What an acetyltransferase surface asks of a small binder

Target, a putative acetyltransferase (the sequence may be one domain of it): MEIRVDDLSGDQVKALIAEHLLGMAADSPPESIHALNLDGLKKPEITFWCAWEGDELLGCGAIKELNAEHGELKSMRTASAHLRKGVARHMLTHIIEEATSRGYQRISLETGSMDSFIPARKLYEDFGFEYCEPFADYVPDPNSKFMTKVIG
Starting binder, an 81-residue minibinder: QRYIVVILLEQKDGRLFADIFIFKDGKVIASDEVEFTEDDDFIVYIETDDDEFRFRIKNGEVTLIDSNGKEHPIEKFENLF

The predicted pose of the binder on its target:
Amino acid sequence: MEIRVDDLSGDQVKALIAEHLLGMAADSPPESIHALNLDGLKKPEITFWCAWEGDELLGCGAIKELNAEHGELKSMRTASAHLRKGVARHMLTHIIEEATSRGYQRISLETGSMDSFIPARKLYEDFGFEYCEPFADYVPDPNSKFMTKVIG
Amino acid sequence: QRYIVVILLEQKDGRLFADIFIFKDGKVIASDEVEFTEDDDFIVYIETDDDEFRFRIKNGEVTLIDSNGKEHPIEKFENLF
């Protein structure tokens, strides 16, 4: 498994992002049409990585620099064909190592509060993330949980 | 038949790109990539086994043309994940 910074130009990465948006559109009206501006993921404060096995995309993850000491974990997704291969664990290990090398003192995240997000919350707990109050510009939301980890 | 259209938009070197994905029953059944500018005005045709989808590129915007020839705007998301 090789984890590399990605420029979002490849067909497989775009297909993975499109599959994620499909899930977000599940409650939309029939014949729904949805767009995402990828330029938001290309901002200089965001680093986006993909995990590969040869030429096959396994998953992705990103970090957004909130300030010089604090990063936000975002865009964590494992391709459905590659579940149960430890992709999310390898990606999270990589991102924490990168954040530490940047001098960040803390990594935080927002995730879903619903039962479908229990596997993700358990993964973050296993990595030492603890529940916290909303950070940055987030406000309390019954559909959201916030977690944080001191790394520095 | 229920279709969901997902479009990924981006700008590179002053040019605009749209990657169009057509989903049916959770699966991609067709896709295409279109490069354009704000001055372009043309139609993109994407065929599936059962249907033909037409998208109008005009004034830097993408719209769907339905079977009656009516244009429909596309809902945009600003957040990812």

Nobody has made or tested any of these binders; the structures and the binding effects alike are computed predictions.

Q: The first mutant carries three swaps: L8F in the binder's first strand, F23Y in its second, and F77W in the loop near its C-terminus. Does more aromatic surface help?

A: Predicted binding is reduced, so the starting design remains the best design so far. There, L8 packs against the target's K14, I17, L36 and L38, F23 against A18, E19 and L22, and F77 against H34. The mutant's placement is too uncertain to read new contacts. The added bulk at 8 and 77 may fit poorly, but the three swaps cannot be separated.

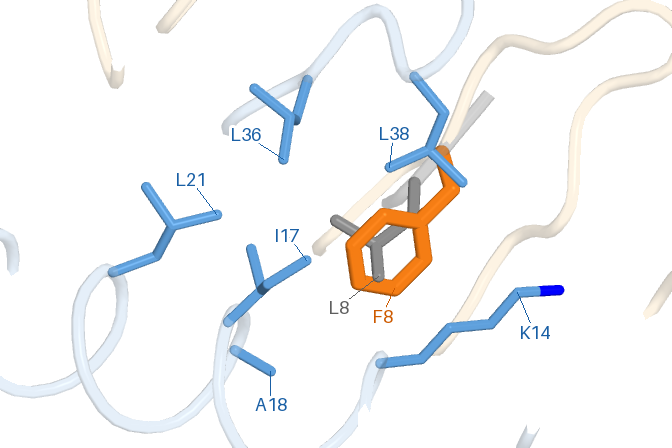
L8F, with the old side chain in gray, the new one in orange, and the target's K14, I17, A18, L21, L36 and L38 in blue. Here and below, any dashes link polar atoms that lie close in one sampled model; the text goes by what most predictions agree on, which may be fewer bonds.

Q: What if the first strand is changed at three alternating positions, with I7V, L9R and Q11E?

A: This mutant is disfavored by the calculation, and none of its swaps is kept. Residues 7 and 9 keep their backbone pairing with the target's H34, L36 and L38, and V7 still packs on A35. E11 also keeps its backbone bond to D39, but now sets a negative charge near that negative residue. That repulsion may contribute to the loss.

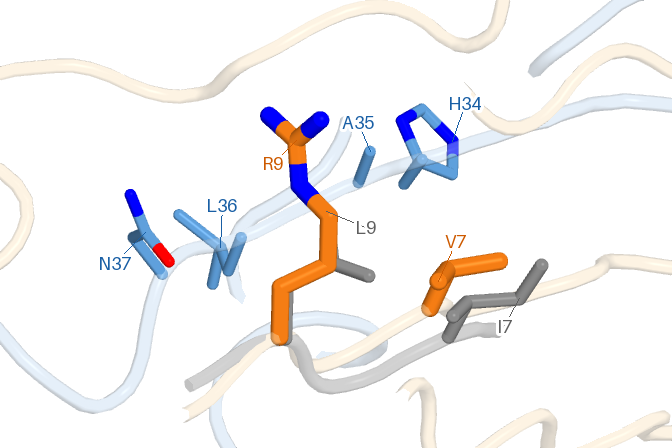
L9R and I7V, shown with the target's H34, A35, L36 and N37.

Q: Now take I7W and Q11R in the first strand, together with I74V in the C-terminal loop. Is a very large side chain welcome at position 7?

A: The group is predicted to be strongly deleterious, and the best design so far is unchanged. Before the swaps, I7 packs on the target's A35 and pairs with H34 and L36, while I74 packs on I33, H34 and A35. No reliable placement emerges for the mutant. Tryptophan's size at 7 is a plausible cause, though not an isolated one.

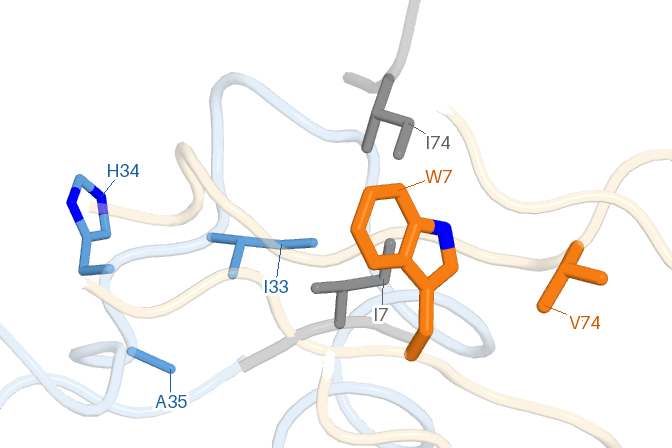
I7W and I74V, shown with the target's I33, H34 and A35.

Q: Consider I4N at the start of the first strand, with K76E and L80H in the C-terminal loop. Can the binder afford to give up two greasy side chains?

A: Predicted binding is improved, and all three swaps are carried forward. N4 still packs on the target's L22, and E76 stays at the edge of A35, as K76 did. L80 leaves L36, and H80 sits lightly beside K74, E110 and Y138. A polar ring may suit those neighbors better than leucine would. Elsewhere, V6 gains L22 and F77 gains M24, while I7 loses A35 and L8 loses L36.

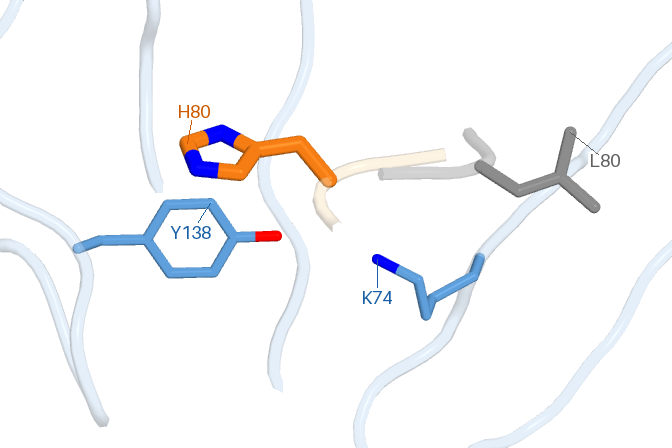
L80H, with the old binder laid onto the new pose and the target's K74 and Y138 drawn.

Q: The next mutant combines I7V in the first strand, S31T and E33K in the third, and F77E in the C-terminal loop. What does reversing one charge and adding another do?

A: The combination is favored by the calculation, and its four swaps join the best design so far. E33 had a salt bridge with the target's K14; K33 has one with D11 instead. E77 gives up M24 but keeps L21, and its side chain hydrogen-bonds to H34. V7 holds every contact of I7, and residue 31 touches nothing steadily. The new polar and charged partners may explain the gain, but no single swap earns the credit.

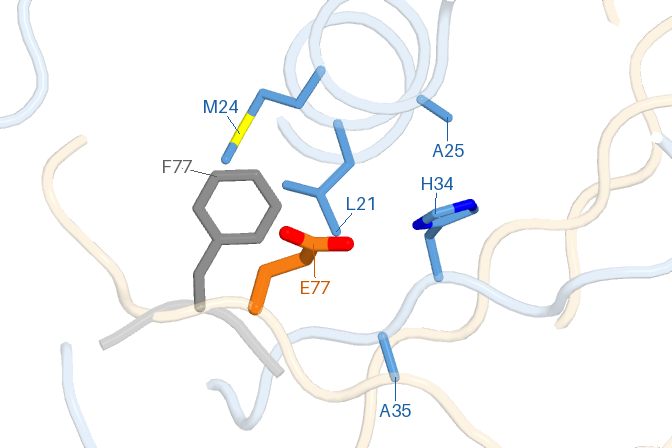
F77E, shown with the target's L21, M24, A25, H34 and A35.

Q: How does the design respond to Q1G at the N-terminus, L9A in the first strand, K33Y in the third, and D39K in a loop away from the target?

A: Predicted binding is weaker, and the swaps are dropped. A9 keeps the backbone pairing with the target's L36 and L38. Y33 only brushes K14, and the salt bridge to the target's D11 is gone. Losing that charge pair is a likely contributor, since tyrosine is neutral. The binder's own residue 39 has no steady contact before or after.

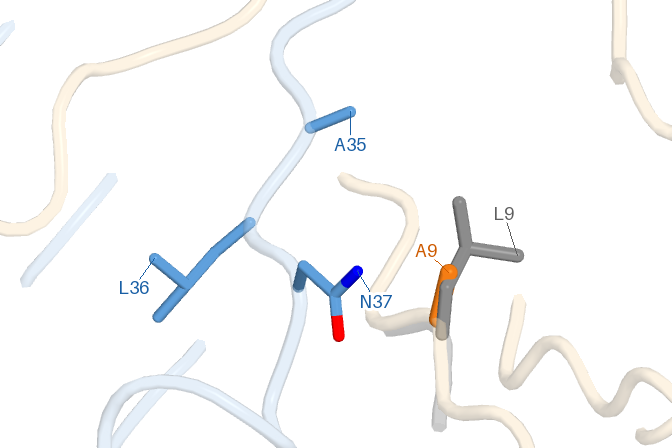
L9A, shown with the target's A35, L36 and N37.

Q: Suppose N4M, F21Y, E76Q and F81S are made together, the first two in strands and the others in the C-terminal loop. Is a large aromatic needed at position 81?

A: The calculation disfavors this mutant, so the best design so far stands. F81 packs on the target's I17, H20, L41, S75 and R77; S81 instead bonds to the backbone of L73 and K74 and pairs with E110. M4 adds A25 and H34 to its contact with L22, and Y21 bonds to the backbone of A15 but no longer packs on K14. Serine is too small to replace phenylalanine's packing, which may be the main cost.

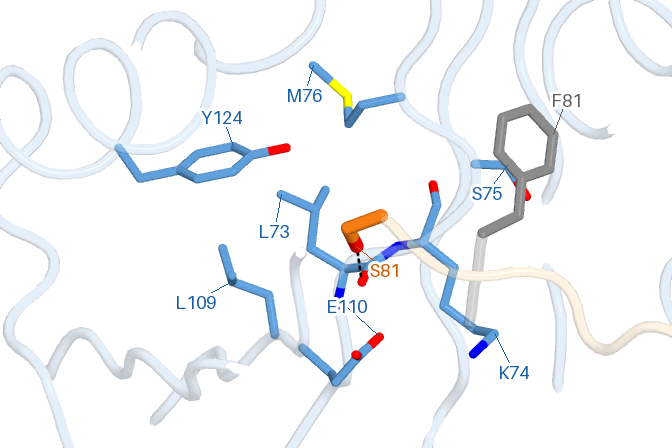
F81S, with the old binder laid onto the new pose and the target's L73, K74, S75, M76, L109, E110 and Y124 drawn.

Q: What follows from E10A in the first strand, F21V in the second, and E77R in the C-terminal loop?

A: Predicted binding is sharply reduced, and nothing is kept. E10 has salt bridges with the target's K14 and K42; A10 merely grazes L38 and D39. V21 retains A18 but loses K14 and A15. R77 packs on L21, A25 and H34, without E77's side-chain bond to H34. The lost negative charge at 10 is a reasonable suspect, though the smaller side chain at 21 may matter too.

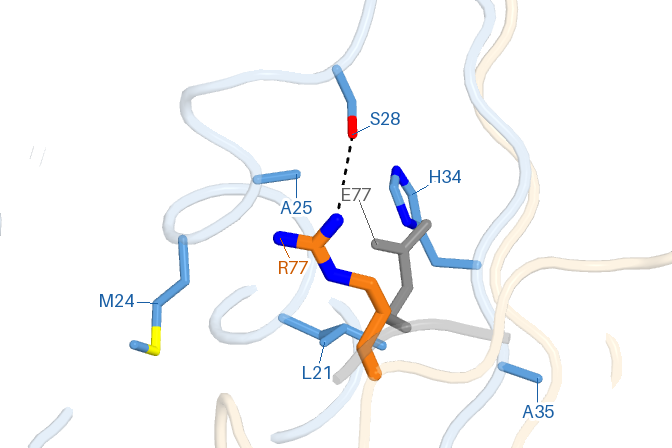
E77R, shown with the target's L21, M24, A25, S28, H34 and A35.

Q: Can V5I and L9E in the first strand, F21Y in the second, and E77F in the C-terminal loop work as a set?

A: They are predicted to be strongly deleterious together, and the best design so far does not change. Yet most contacts survive: residues 5 and 9 keep their backbone pairing, and Y21 packs on the same target residues as F21. I5 no longer packs on I33. F77 gains M24 and A25 but lacks the side-chain bond to H34. These modest differences do not explain so large a drop.

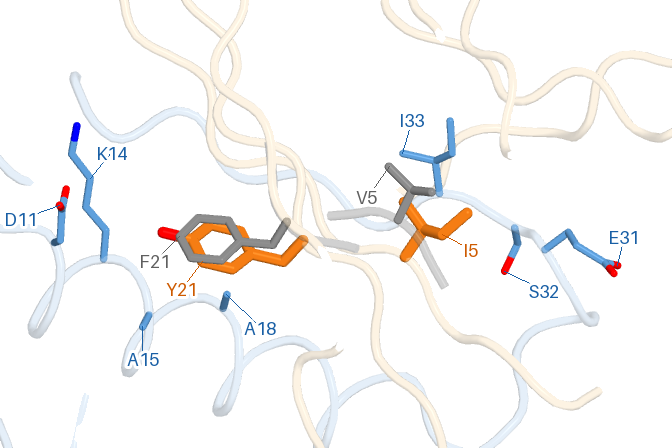
F21Y and V5I, shown with the target's D11, K14, A15, A18, E31, S32 and I33.

Q: Here Q1G and E77F near the two ends accompany V5I and L9P in the first strand. Will that strand tolerate a proline?

A: The mutant fares far worse in the prediction and is set aside. The whole binder shifts. L9 had paired with the target's L36 and L38, whereas P9 only grazes N37, L38 and D39. I5 has no steady contact, V7 loses its pairing with H34 and L36, and F77 packs on A25 alone. Proline lacks the backbone hydrogen that strand pairing commonly uses, so it may be what disrupts this edge.

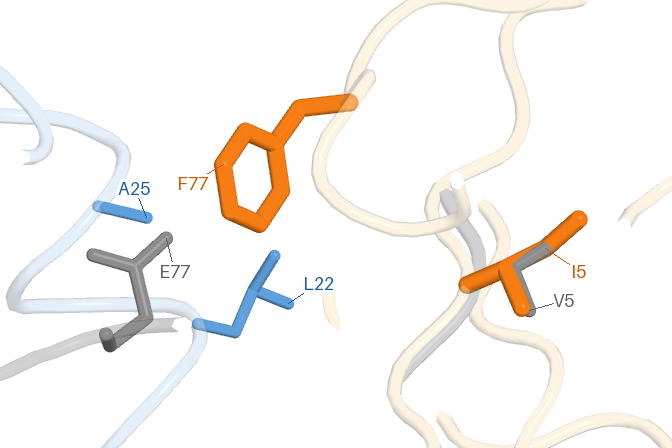
E77F and V5I, with the old binder laid onto the new pose and the target's L22 and A25 drawn.

Q: Try V6Y and L9V in the first strand, D19Q in the second, and V62I in the sixth. Does a bigger side chain at 6 pay off?

A: Predicted binding is much weaker, and the swaps are discarded. Y6 actually touches more of the target, adding L22, H34 and L36 to A18 and L21. But V9 loses its backbone pairing, F81 loses H20 and S75, and Q19 trades a salt bridge with K14 for hydrogen bonds to D11 and K14. Tyrosine's bulk may push neighboring parts out of place, though the cause is not isolated.

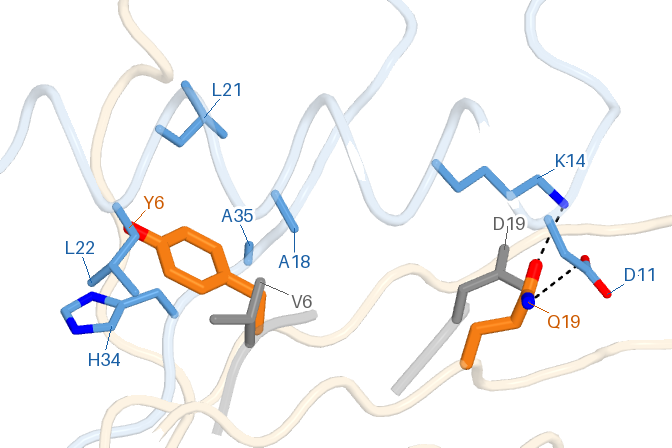
V6Y and D19Q, shown with the target's D11, K14, A18, L21, L22, H34 and A35.

Q: What of L8A in the first strand, F21E in the second, F55L in the fifth, and F81Y in the C-terminal loop?

A: This group is strongly disfavored by the calculation, leaving the best design so far in place. The old L8 packs on the target's K14, I17 and L38, F21 on K14, A15 and A18, and F55 on I33. No trustworthy placement is available for the mutant. Shrinking residue 8 and putting a charge at 21 both plausibly weaken apolar packing; their shares are unknown.

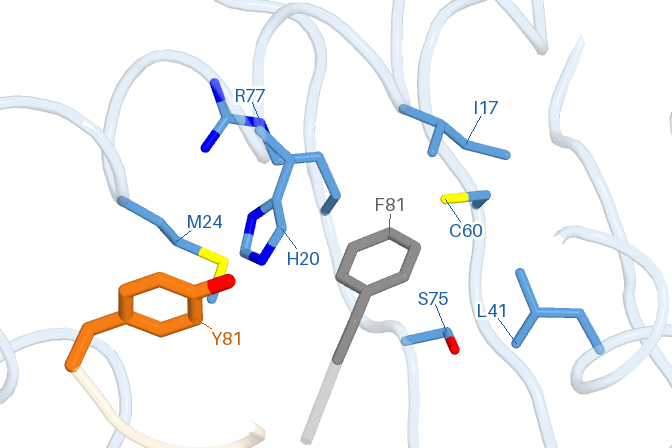
F81Y, with the variant laid onto the earlier design's pose and the target's I17, H20, M24, L41, C60, S75 and R77 drawn.

Q: Next come V5I in the first strand, T63S in the sixth, and I74A with E75K in the C-terminal loop. Is trimming residue 74 a loss?

A: Predicted binding is stronger, and all four swaps are carried forward. I5 keeps I33 and the pairing with the target's H34, and adds pairing with S32. A74 gives up A35 but still packs on I33, while K75 retains its backbone bonds to I33 and A35. V7 now reaches A35, and E77 packs on H34. The smaller alanine may let nearby residues settle closer, but the gain belongs to the group.

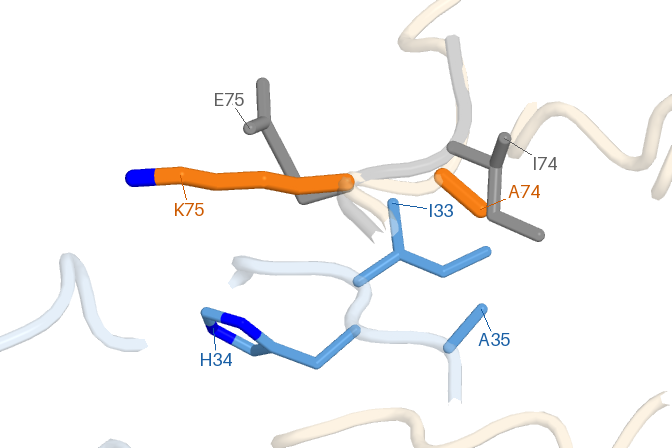
E75K and I74A, shown with the target's I33, H34 and A35.

Q: Does Q11K at the end of the first strand matter when paired with I29V and I46V, two swaps away from the target?

A: Predicted binding is essentially unchanged, so the best design so far is retained. K11 makes the same backbone bond to the target's D39 as Q11, and residues 29 and 46 have no steady contact either way. A bond made by the backbone can survive a change of side chain, which fits the neutral result.

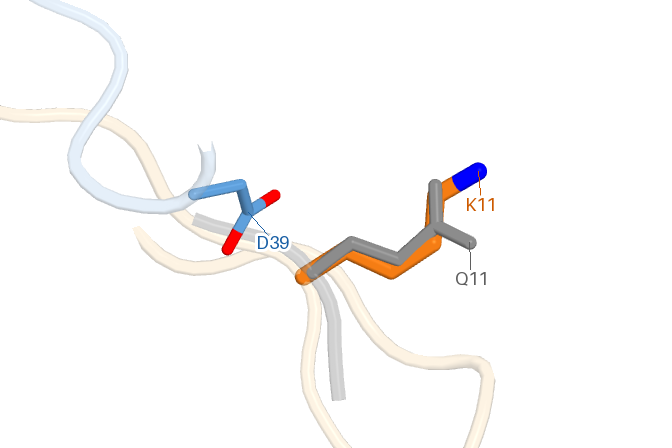
Q11K, shown with the target's D39.

Q: And if L9A in the first strand is joined by R15K in the second and E78D in the C-terminal loop?

A: The set is predicted to be neutral, and it is not adopted. A9 preserves the pairing with the target's L36 and L38, while residues 15 and 78 lack steady contacts before and after. Position 9 seems to contribute mainly through its backbone, so a small side chain may be enough.

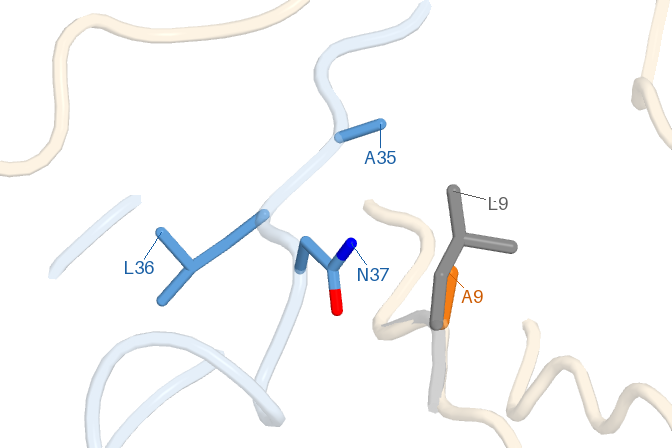
L9A, shown with the target's A35, L36 and N37.

Q: Finally, combine I5L and L9D in the first strand with F21Q and F23L in the second. Can this face absorb so many changes?

A: Predicted binding falls sharply, and the four swaps are rejected. They replace an isoleucine that packs on the target's I33, a leucine paired with L36 and L38, and two phenylalanines lying over the helix around A18. The new placement is too unsure to interpret. Losing both aromatic rings may be costly, but no swap is tested alone.

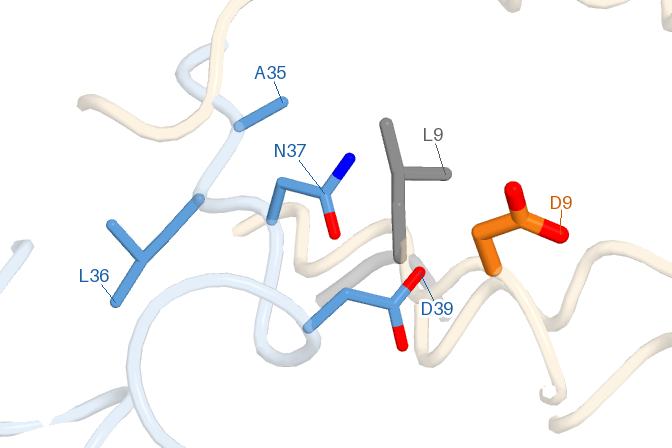
L9D, with the variant laid onto the earlier design's pose and the target's A35, L36, N37 and D39 drawn.

The overall best is the design reached with V5I, T63S, I74A and E75K, built on the two earlier improved sets. Its predicted binding is far stronger than the starting binder's.
Final binder: QRYNIVVLLEQKDGRLFADIFIFKDGKVIATDKVEFTEDDDFIVYIETDDDEFRFRIKNGEVSLIDSNGKEHPAKEEENHF

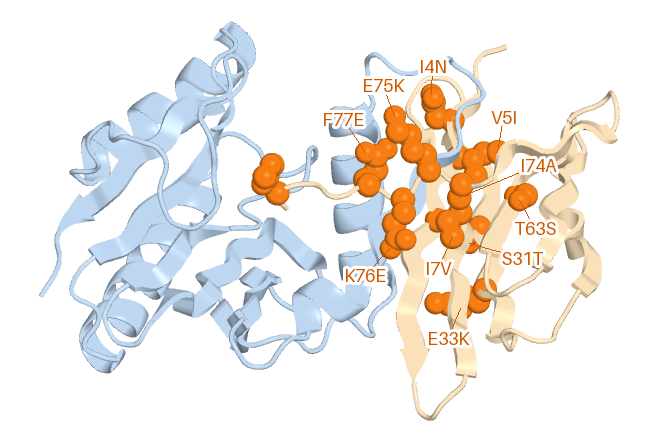
The whole final complex, with the target in pale blue, the binder in pale orange, and the side chains that differ from the start as orange spheres.

Q: What does this target want from a binder?

A: The predictions favor a first strand that pairs through its backbone with the target's S32 to L38. Valine or isoleucine serves at 5 and 7, and leucine or alanine at 9; proline or a charge at 9 appears only in losing groups. Valine at 6, leucine at 8, and phenylalanine at 21, 23 and 81 supply the apolar packing, and every replacement tried there belongs to a weaker mutant.

Charge should complement the target: acids at 10 and 19 face K14, with K42 also near 10, while lysine at 33 meets D11. Near the target's D39, glutamine or lysine at 11 looks safer than glutamate. Glutamate at 77, histidine at 80 and alanine at 74 all sit in favored combinations. Avoid oversized side chains at 6 and 7, and lost charge pairs at 10 and 33. Because swaps were always grouped, these remain leanings, not proven rules.